User: The target is the type II secretion system pilot lipoprotein GspS-beta, from Vibrio.

Target sequence: MNKLLIALGLTTVLFGCSSSHSDQDEQLTLLAANRANIIQSKLPVKSGPLSIMRASSNGKIIELMMIYNETAPGAKPIQVILNHSIKQYCLQADTKANLDAGINYRIKMRNSRGQLMIDQLLTKATCKKSS

Starting minibinder: SWMKDALKIAKELVKDKNPGLKDLIILILAFVGIQLLDDDDDDDDDDEKKKERKEIKKEYKELMKELFDN

A model of the two together, with the target as the first chain:
């Protein structure tokens, strides 16, 4: 008869694919990109020893890059800063909801010489480990 | 002190009313919070400094409440 009957058959098969988990991954990717762009629009931010320099996304990962001047007066050890930031991301409802939904955060901290000191991936599992 | 400057930045970001900025606001306030906890008033070195620190703690708590209520 004609091509229309073949097209209807293919359309029926595609109905089964529309509910796949890949749609969620695409939505998380768009969320991460949108969040990173919003954050980036306000950077850089400098506050004492901490400078927050860049926000970007890679898939469902929101990447945050900071410079921490550990030689500044009153500066806390870089690991203390990291651990406290993780705790707050686990407690705040919006960031926790992002983690629970599958968004990840990658926290990169460089020293004042530009050397990468911290590259921490934060997932919902990370929140279980912090007591 | 730098904590006053950090809180000013955080307050301006909260005024933006953009939920996407919460990730950034949390980082700023987390850094202030750890400083306030470690600088717990173990010494009353200076009456003026103690008053300033109390004002910083109050503003920090108000911003944290604003952040967590939204």

Model: None of these binders has been made or tested; all structures and binding effects are predictions.

User: The first trial makes Gly20→Ala, Gly33→Tyr and Asn70→Tyr in the binder. Gly20 grazes target Arg35, Ile38 and Ile39; the others have no steady contact. Is the binder likely to get stickier?

Model: Yes, likely stickier, and this becomes the parent sequence. Ala20 rests against target Arg35 and Ile38, Tyr33 meets His84, and Tyr70 brushes Asp94. Replacing glycines may steady the second helix while adding contact, though no single change can be credited.

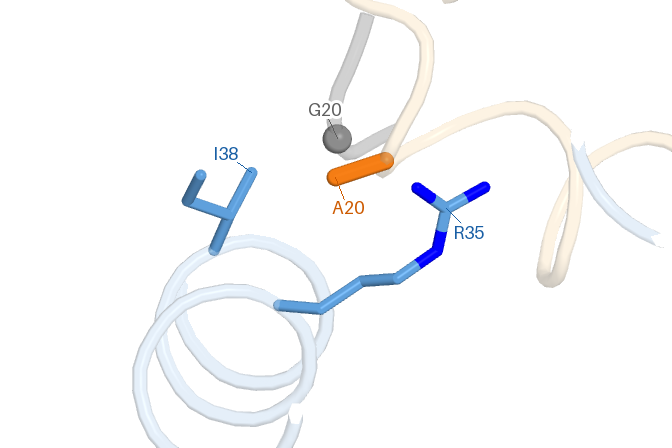
Gly20→Ala beside target Arg35 and Ile38, with the old residue gray, the new one orange and the target blue. These views use one predicted model apiece and draw its polar contacts as dashes; only those that persist from model to model count as bonds in the text.

User: Would you keep or drop Asp16→Ala, Asp23→Ala and Leu27→Arg? Asp16 pairs with target Lys42, Asp23 bonds to Arg35, Tyr89 and Tyr105, and Leu27 touches Ile52 and Tyr89.

Model: Drop it; predicted binding suffers badly. No reliable pose emerges, but losing salt bridges while putting charge into a hydrophobic site is a plausible cause.

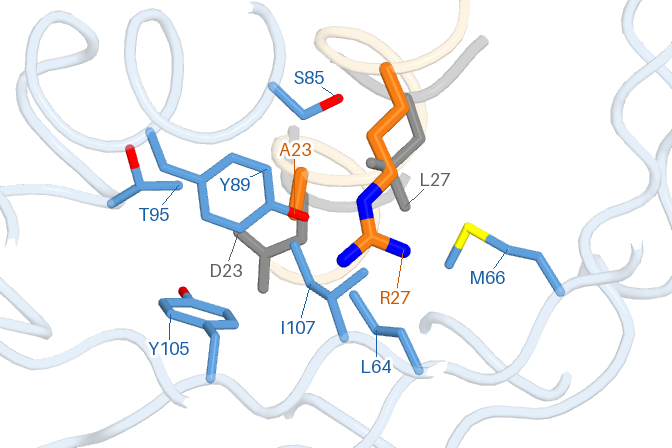
Leu27→Arg and Asp23→Ala, overlaid on the parent's pose, near target Met66, Tyr89 and Tyr105.

User: Which direction does binding move with Leu21→Lys and Leu24→Ile? Leu21 touches target Ile38 and Lys42; Leu24 touches target Ile39, Leu43 and Ile52.

Model: Nowhere; the prediction stays about flat, so the parent stands. Ile24 retains target Ile39 and Ile52, suggesting a conservative swap. Lys21 puts like charge near target Lys42, whose bridge to binder Asp16 disappears without evident net cost.

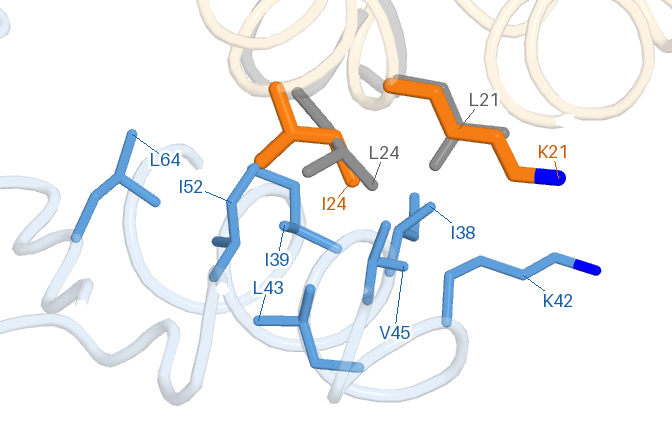
Leu24→Ile and Leu21→Lys near target Ile39, Lys42 and Ile52.

User: Are Ala20→Glu, Leu27→Ala and Val32→Thr likely to make it stickier? Ala20 meets target Arg35 and Ile38, Leu27 meets Ile52 and Tyr89, and Val32 has no steady partner.

Model: No, likely far less sticky. The complex is too uncertain to describe, though shrinking Leu27 could leave a hydrophobic pocket empty.

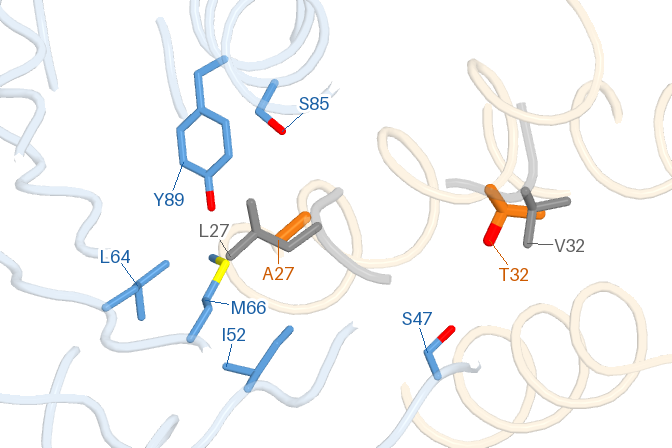
Leu27→Ala and Val32→Thr with target Ser47, Ile52 and Tyr89.

User: Would you keep Leu21→Ala with Ile26→Val? Leu21 lies against target Ile38 and Lys42, and Ile26 against Gln88, Tyr89, Gln92 and Thr95.

Model: Drop it; modelled binding suffers. Ala21 loses target Ile38 and Val26 loses target Thr95, so the shorter side chains probably cover too little surface.

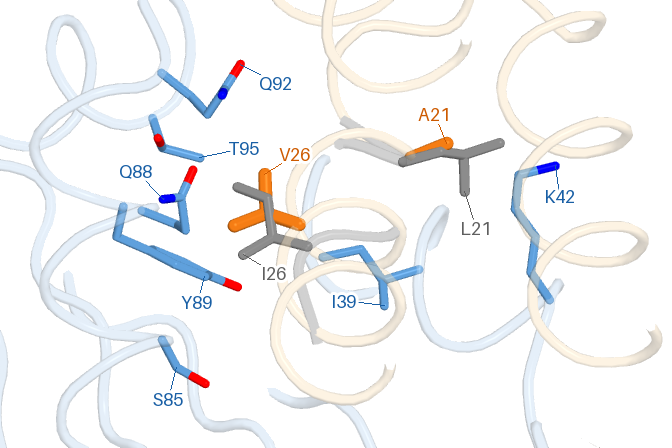
Ile26→Val and Leu21→Ala near target Lys42, Tyr89 and Thr95.

User: Where does binding go with Tyr60→Asn and Phe68→Arg, in the third helix? Only Phe68 has a steady contact, with target Gln92.

Model: It is predicted to stay about level. Asn60 remains off the interface and Arg68 only skims target Gln92, suggesting both positions are peripheral.

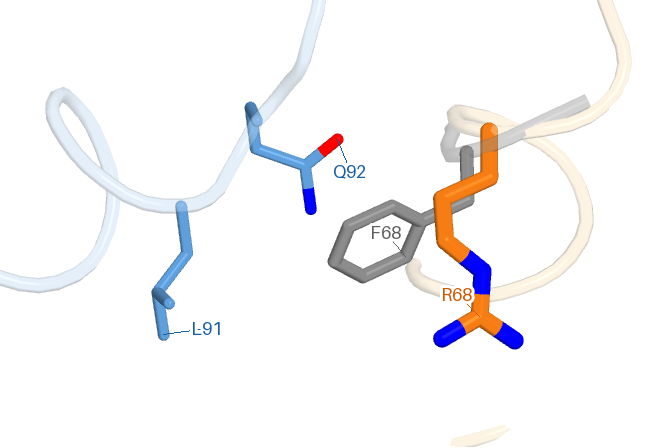
Phe68→Arg beside target Leu91 and Gln92.

User: Are Leu24→Tyr and Leu27→Met likely to add stickiness? Both leucines touch target Ile52, with Leu24 also reaching Ile39 and Leu43, and Leu27 reaching Tyr89.

Model: No, it is likely much less sticky. Tyr24 adds target Lys42 and Val45, while Met27 shifts to target Met66, Ser85 and Ile107. The contacts don't explain the loss, though tyrosine may be too bulky or polar here.

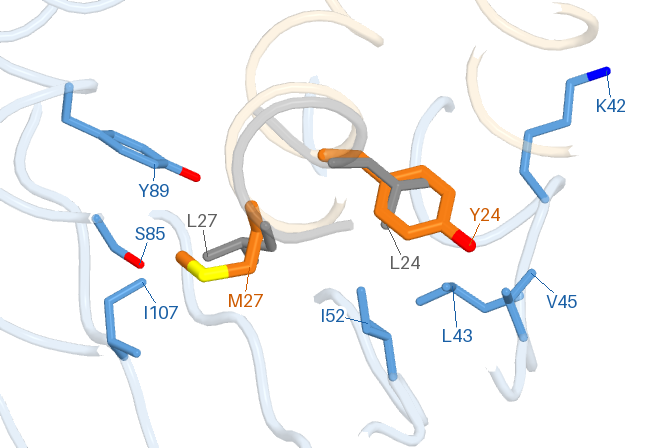
Leu24→Tyr and Leu27→Met among target Lys42, Ile52 and Ile107.

User: Keep or drop Ala6→Glu, Pro19→Tyr and Ala20→Lys? Ala6 touches target Ser47, Pro19 has a backbone hydrogen bond with Arg35, and Ala20 meets Arg35 and Ile38.

Model: Drop it; computed binding falls sharply, with no dependable pose. Lys20 might repel target Arg35, but either other change could be responsible.

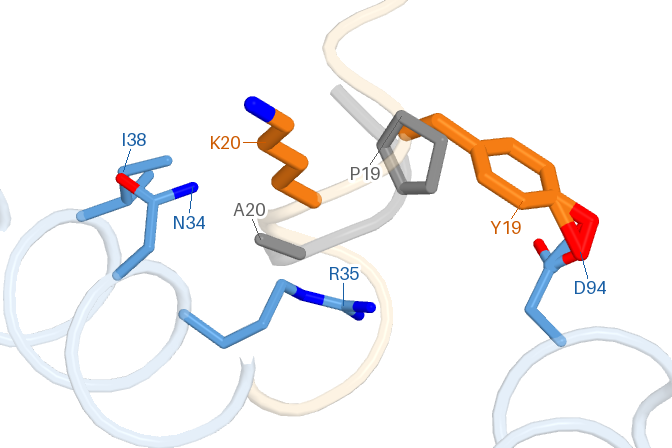
Ala20→Lys and Pro19→Tyr near target Arg35, Ile38 and Asp94.

User: Which way does binding move with Ala20→Asp and Leu27→Arg? The alanine sits against target Arg35 and Ile38, the leucine against Ile52 and Tyr89.

Model: Steeply downward, in the prediction. Asp20 gains a salt bridge to target Arg35 as binder Asp23 loses its own. Arg27 hydrogen-bonds to target Tyr89 amid Leu64, Met66 and Ile107, where burying a charge probably costs more than the bond repays.

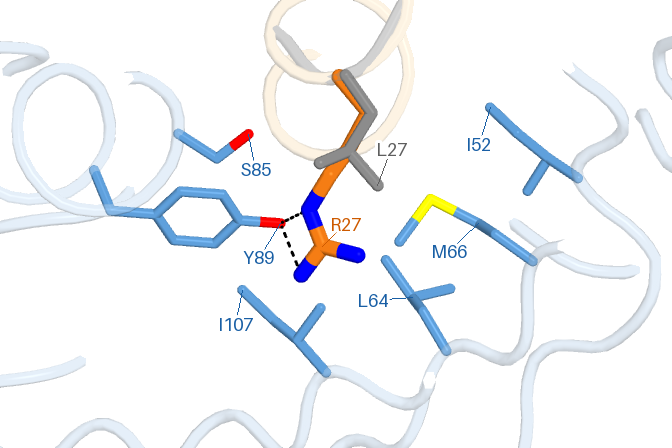
Leu27→Arg among target Leu64, Met66, Tyr89 and Ile107.

User: Is Leu13→Glu with Asp23→Glu likely to be stickier? Leu13, in the first helix, touches target Lys42; Asp23 engages target Arg35, Ile39, Tyr89 and Tyr105.

Model: No, likely far less sticky. Glu13 forms a salt bridge with target Lys42, and Glu23 keeps the old partners and adds target Thr95. These contacts leave the drop unexplained.

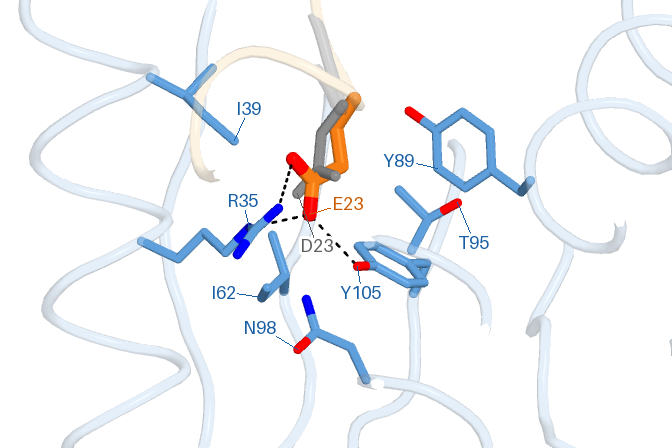
Asp23→Glu with target Arg35, Tyr89, Thr95 and Tyr105.

User: Would you keep Asp16→Tyr with Leu24→Lys? Asp16 pairs with target Lys42, and Leu24 nestles among target Ile39, Leu43 and Ile52.

Model: Drop it; expected binding suffers greatly. The binder has no trustworthy placement, perhaps because lysine's charge is poorly suited to that oily patch.

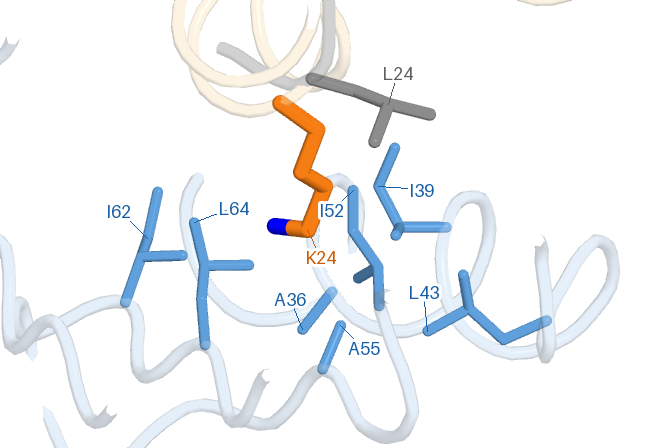
Leu24→Lys near target Ile39, Leu43 and Ile52.

User: Where does binding go with Ile9→Gly, Leu21→Ile and Ile34→Phe? Ile9 touches target Val45, Leu21 touches Ile38 and Lys42, and Ile34 touches Lys76, Val80, Ile81 and His84.

Model: Downward, as modelled. Ile21 keeps its partners, but Gly9 loses target Val45 and Phe34 loses target His84. Thinner packing may be the cause, and glycine could also loosen the first helix.

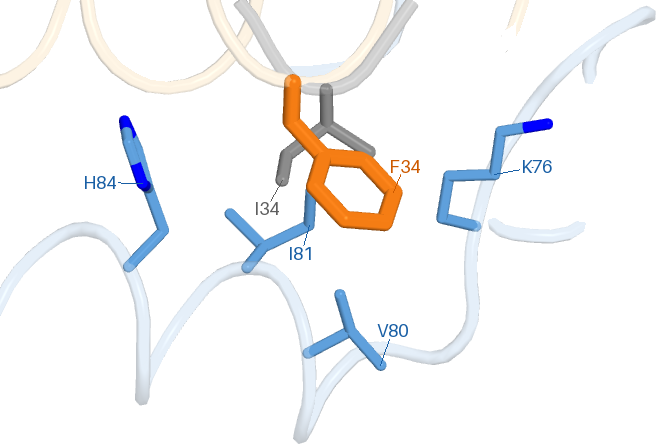
Ile34→Phe beside target Lys76, Val80, Ile81 and His84.

User: Are Ala6→Gly, Phe31→Trp and Gln35→Asn likely to make it stickier? Ala6 meets target Ser47, Phe31 meets Pro49 and Ile81, and Gln35 grazes Gly74 and Lys76.

Model: No, likely about unchanged. Trp31 hydrogen-bonds to target Ser47 and adds Leu50 and Tyr68, while Gly6 and Asn35 make only glancing contact. Gains and losses may cancel, or the larger ring may offer little.

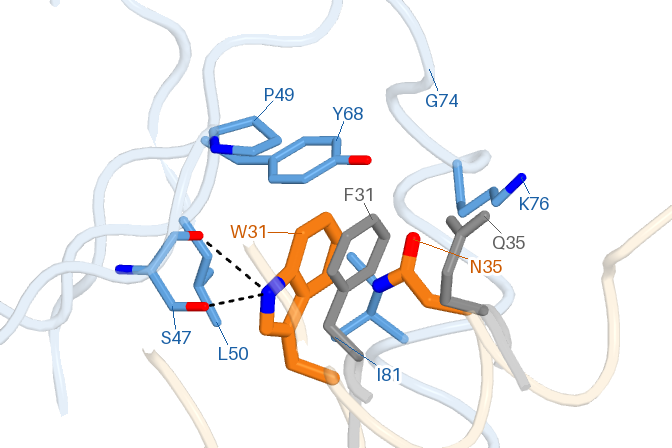
Phe31→Trp and Gln35→Asn near target Ser47, Pro49, Tyr68 and Lys76.

User: Keep or drop Ile9→Phe with Ile28→Phe? Both isoleucines touch target Val45, and Ile28 also meets target Ser47.

Model: Drop it; predicted binding weakens. Those contacts persist and Phe28 adds target Ile52, so the cause is unclear; the rings may fit this strand awkwardly.

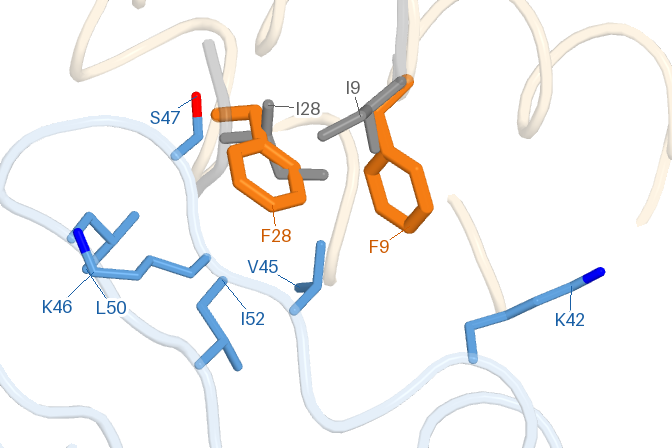
Ile28→Phe and Ile9→Phe along target Val45, Ser47 and Ile52.

User: Which direction does binding take with Lys22→Arg and Asp23→Ser? Lys22 pairs with target Asp94; Asp23 bonds to target Arg35, Tyr89 and Tyr105.

Model: Neither; it is computed to stay about flat, leaving the parent in place. Arg22 keeps the bridge and adds target Gln92. Ser23 stays against target Tyr89 and Tyr105 without bridging to Arg35, so that bridge appears dispensable here.

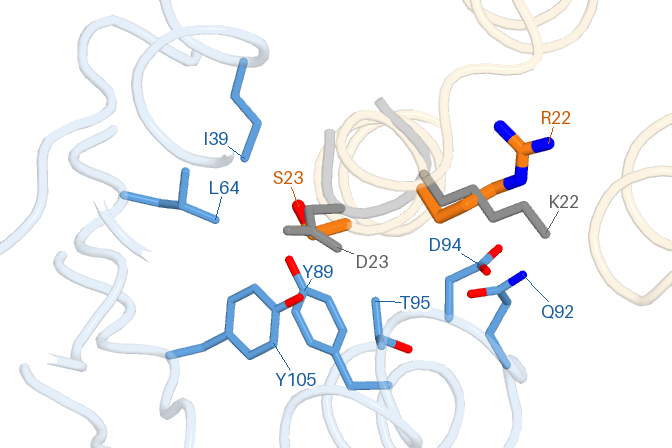
Asp23→Ser and Lys22→Arg near target Tyr89, Asp94 and Tyr105.

User: Is Leu24→Ile with Leu27→Phe likely to be stickier? Leu24 contacts target Ile39, Leu43 and Ile52, and Leu27 contacts Ile52 and Tyr89.

Model: Yes, likely stickier, and it becomes the parent sequence. Ile24 touches target Ile39, Ile52 and Leu64, while Phe27 reaches target Met66, Ser85, Tyr89, Ile107 and Met109. The ring plausibly fills the hydrophobic pocket more fully, although neither change appears alone.

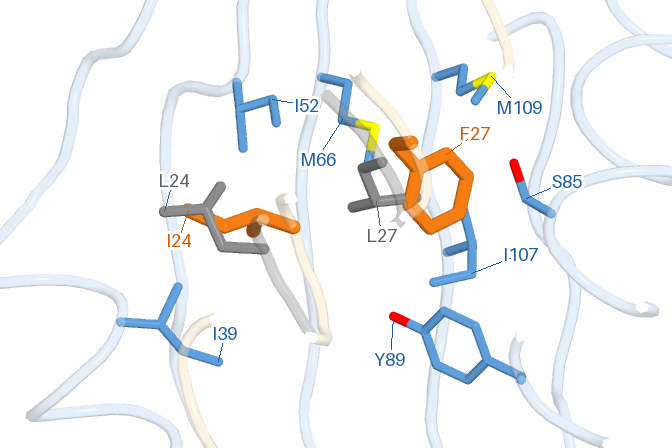
Leu27→Phe and Leu24→Ile among target Ile39, Met66, Tyr89 and Ile107.

User: Would you keep Ile24→Val with Phe27→Glu, replacing the residues that now span the target's pocket from Ile39 to Met109?

Model: Drop it; modelled binding suffers severely. Val24 retains only target Ile39. Glu27 touches target Met66 and hydrogen-bonds to Ser85 and Tyr89, which probably cannot offset lost packing and a buried charge.

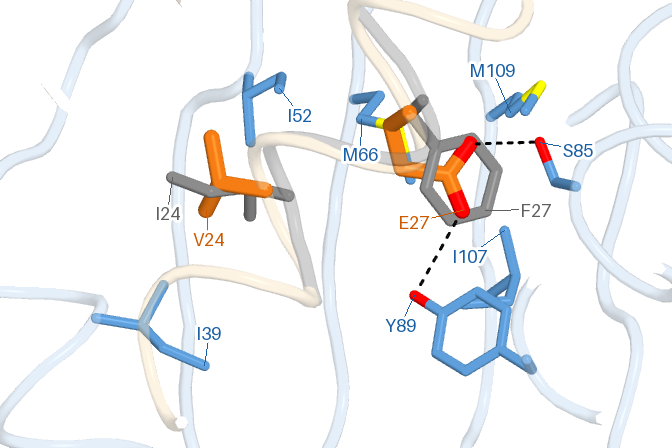
Phe27→Glu and Ile24→Val with target Ile39, Met66, Ser85 and Tyr89.

User: Which way does binding move with Ala30→Ser and Phe31→Leu? Ala30 touches target His84; Phe31 now touches target Pro49, Leu50, Tyr68 and Ile81.

Model: Upward, by prediction, making this the parent sequence. Ser30 keeps target His84 and hydrogen-bonds to Ser85, while Leu31 lies against target Ser47, Pro49 and Ile81. The new bond, an easier fit for leucine, or both may help.

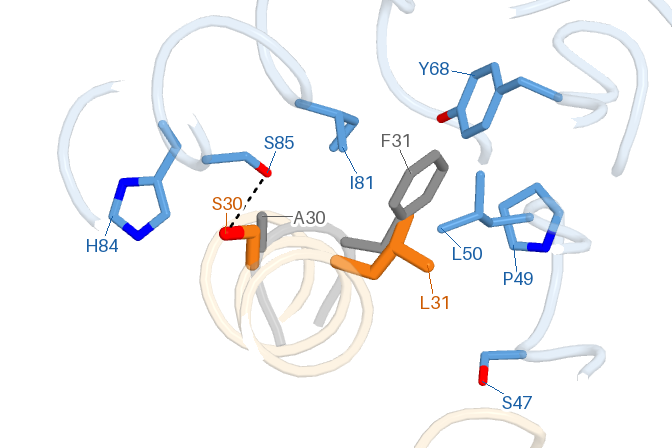
Phe31→Leu and Ala30→Ser near target Pro49, Ile81, His84 and Ser85.

User: Are Asn18→Gln and Asp38→Ala likely to add stickiness? Asn18, in a loop, brushes target Ile38, and binder Asp38 forms a salt bridge with target Lys76.

Model: No, it is likely about unchanged, so the parent stays. Gln18 still brushes target Ile38, and Ala38 gives up the bridge. An ion pair at the rim may be worth little because water competes for both charges.

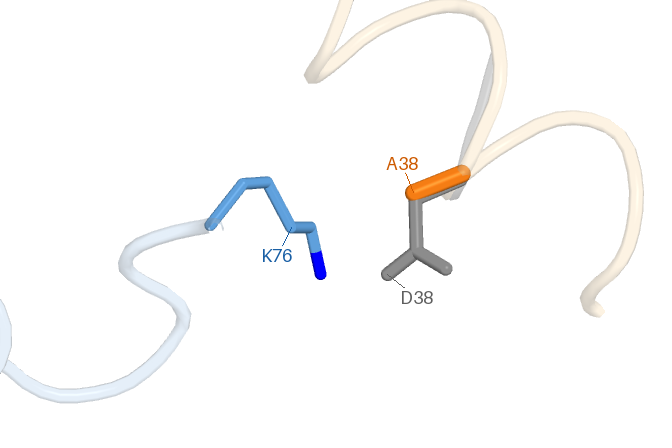
Asp38→Ala beside target Lys76.

User: Which design is best overall?

Model: The one carrying Gly20→Ala, Leu24→Ile, Leu27→Phe, Ala30→Ser, Phe31→Leu, Gly33→Tyr and Asn70→Tyr. It is predicted to bind far better than the start, with a confidently modelled interface.

Final sequence: SWMKDALKIAKELVKDKNPALKDIIIFILSLVYIQLLDDDDDDDDDDEKKKERKEIKKEYKELMKELFDY

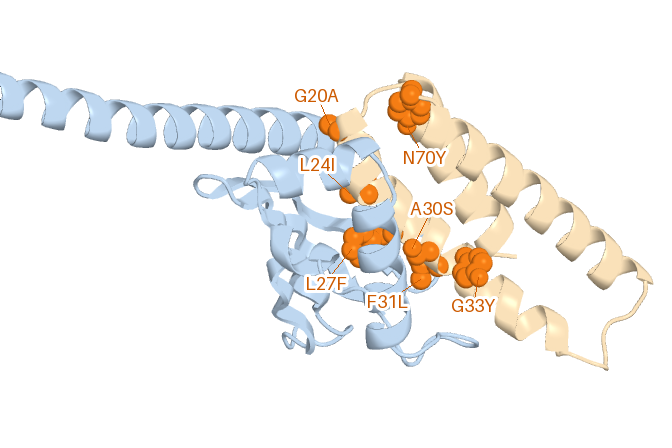
The final complex, with the target pale blue, the binder pale orange and the changed side chains as orange spheres.

User: What does this target want from a binder?

Model: The predictions favor a hydrophobic core on the binder's second helix: isoleucine or leucine at 24 against target Ile39 and Ile52, and phenylalanine at 27 among target Met66, Tyr89 and Ile107. Around it they favor small residues at binder positions 20 and 30, alanine and serine respectively, with Leu31 and Tyr33 nearby. They also favor keeping the binder's aliphatic Ile9, Leu21, Ile26, Ile28 and Ile34, since variants that shorten some or swap in rings fare worse.

Binder Asp16, Lys22, Asp23 and Asp38 supply salt bridges, but several can be lost with little predicted effect, and new polar bonds do not guarantee a gain. The changes come in groups, so each preference is an inference. The clearest things to avoid are charge at binder positions 20, 24 or 27, and shrinking the core.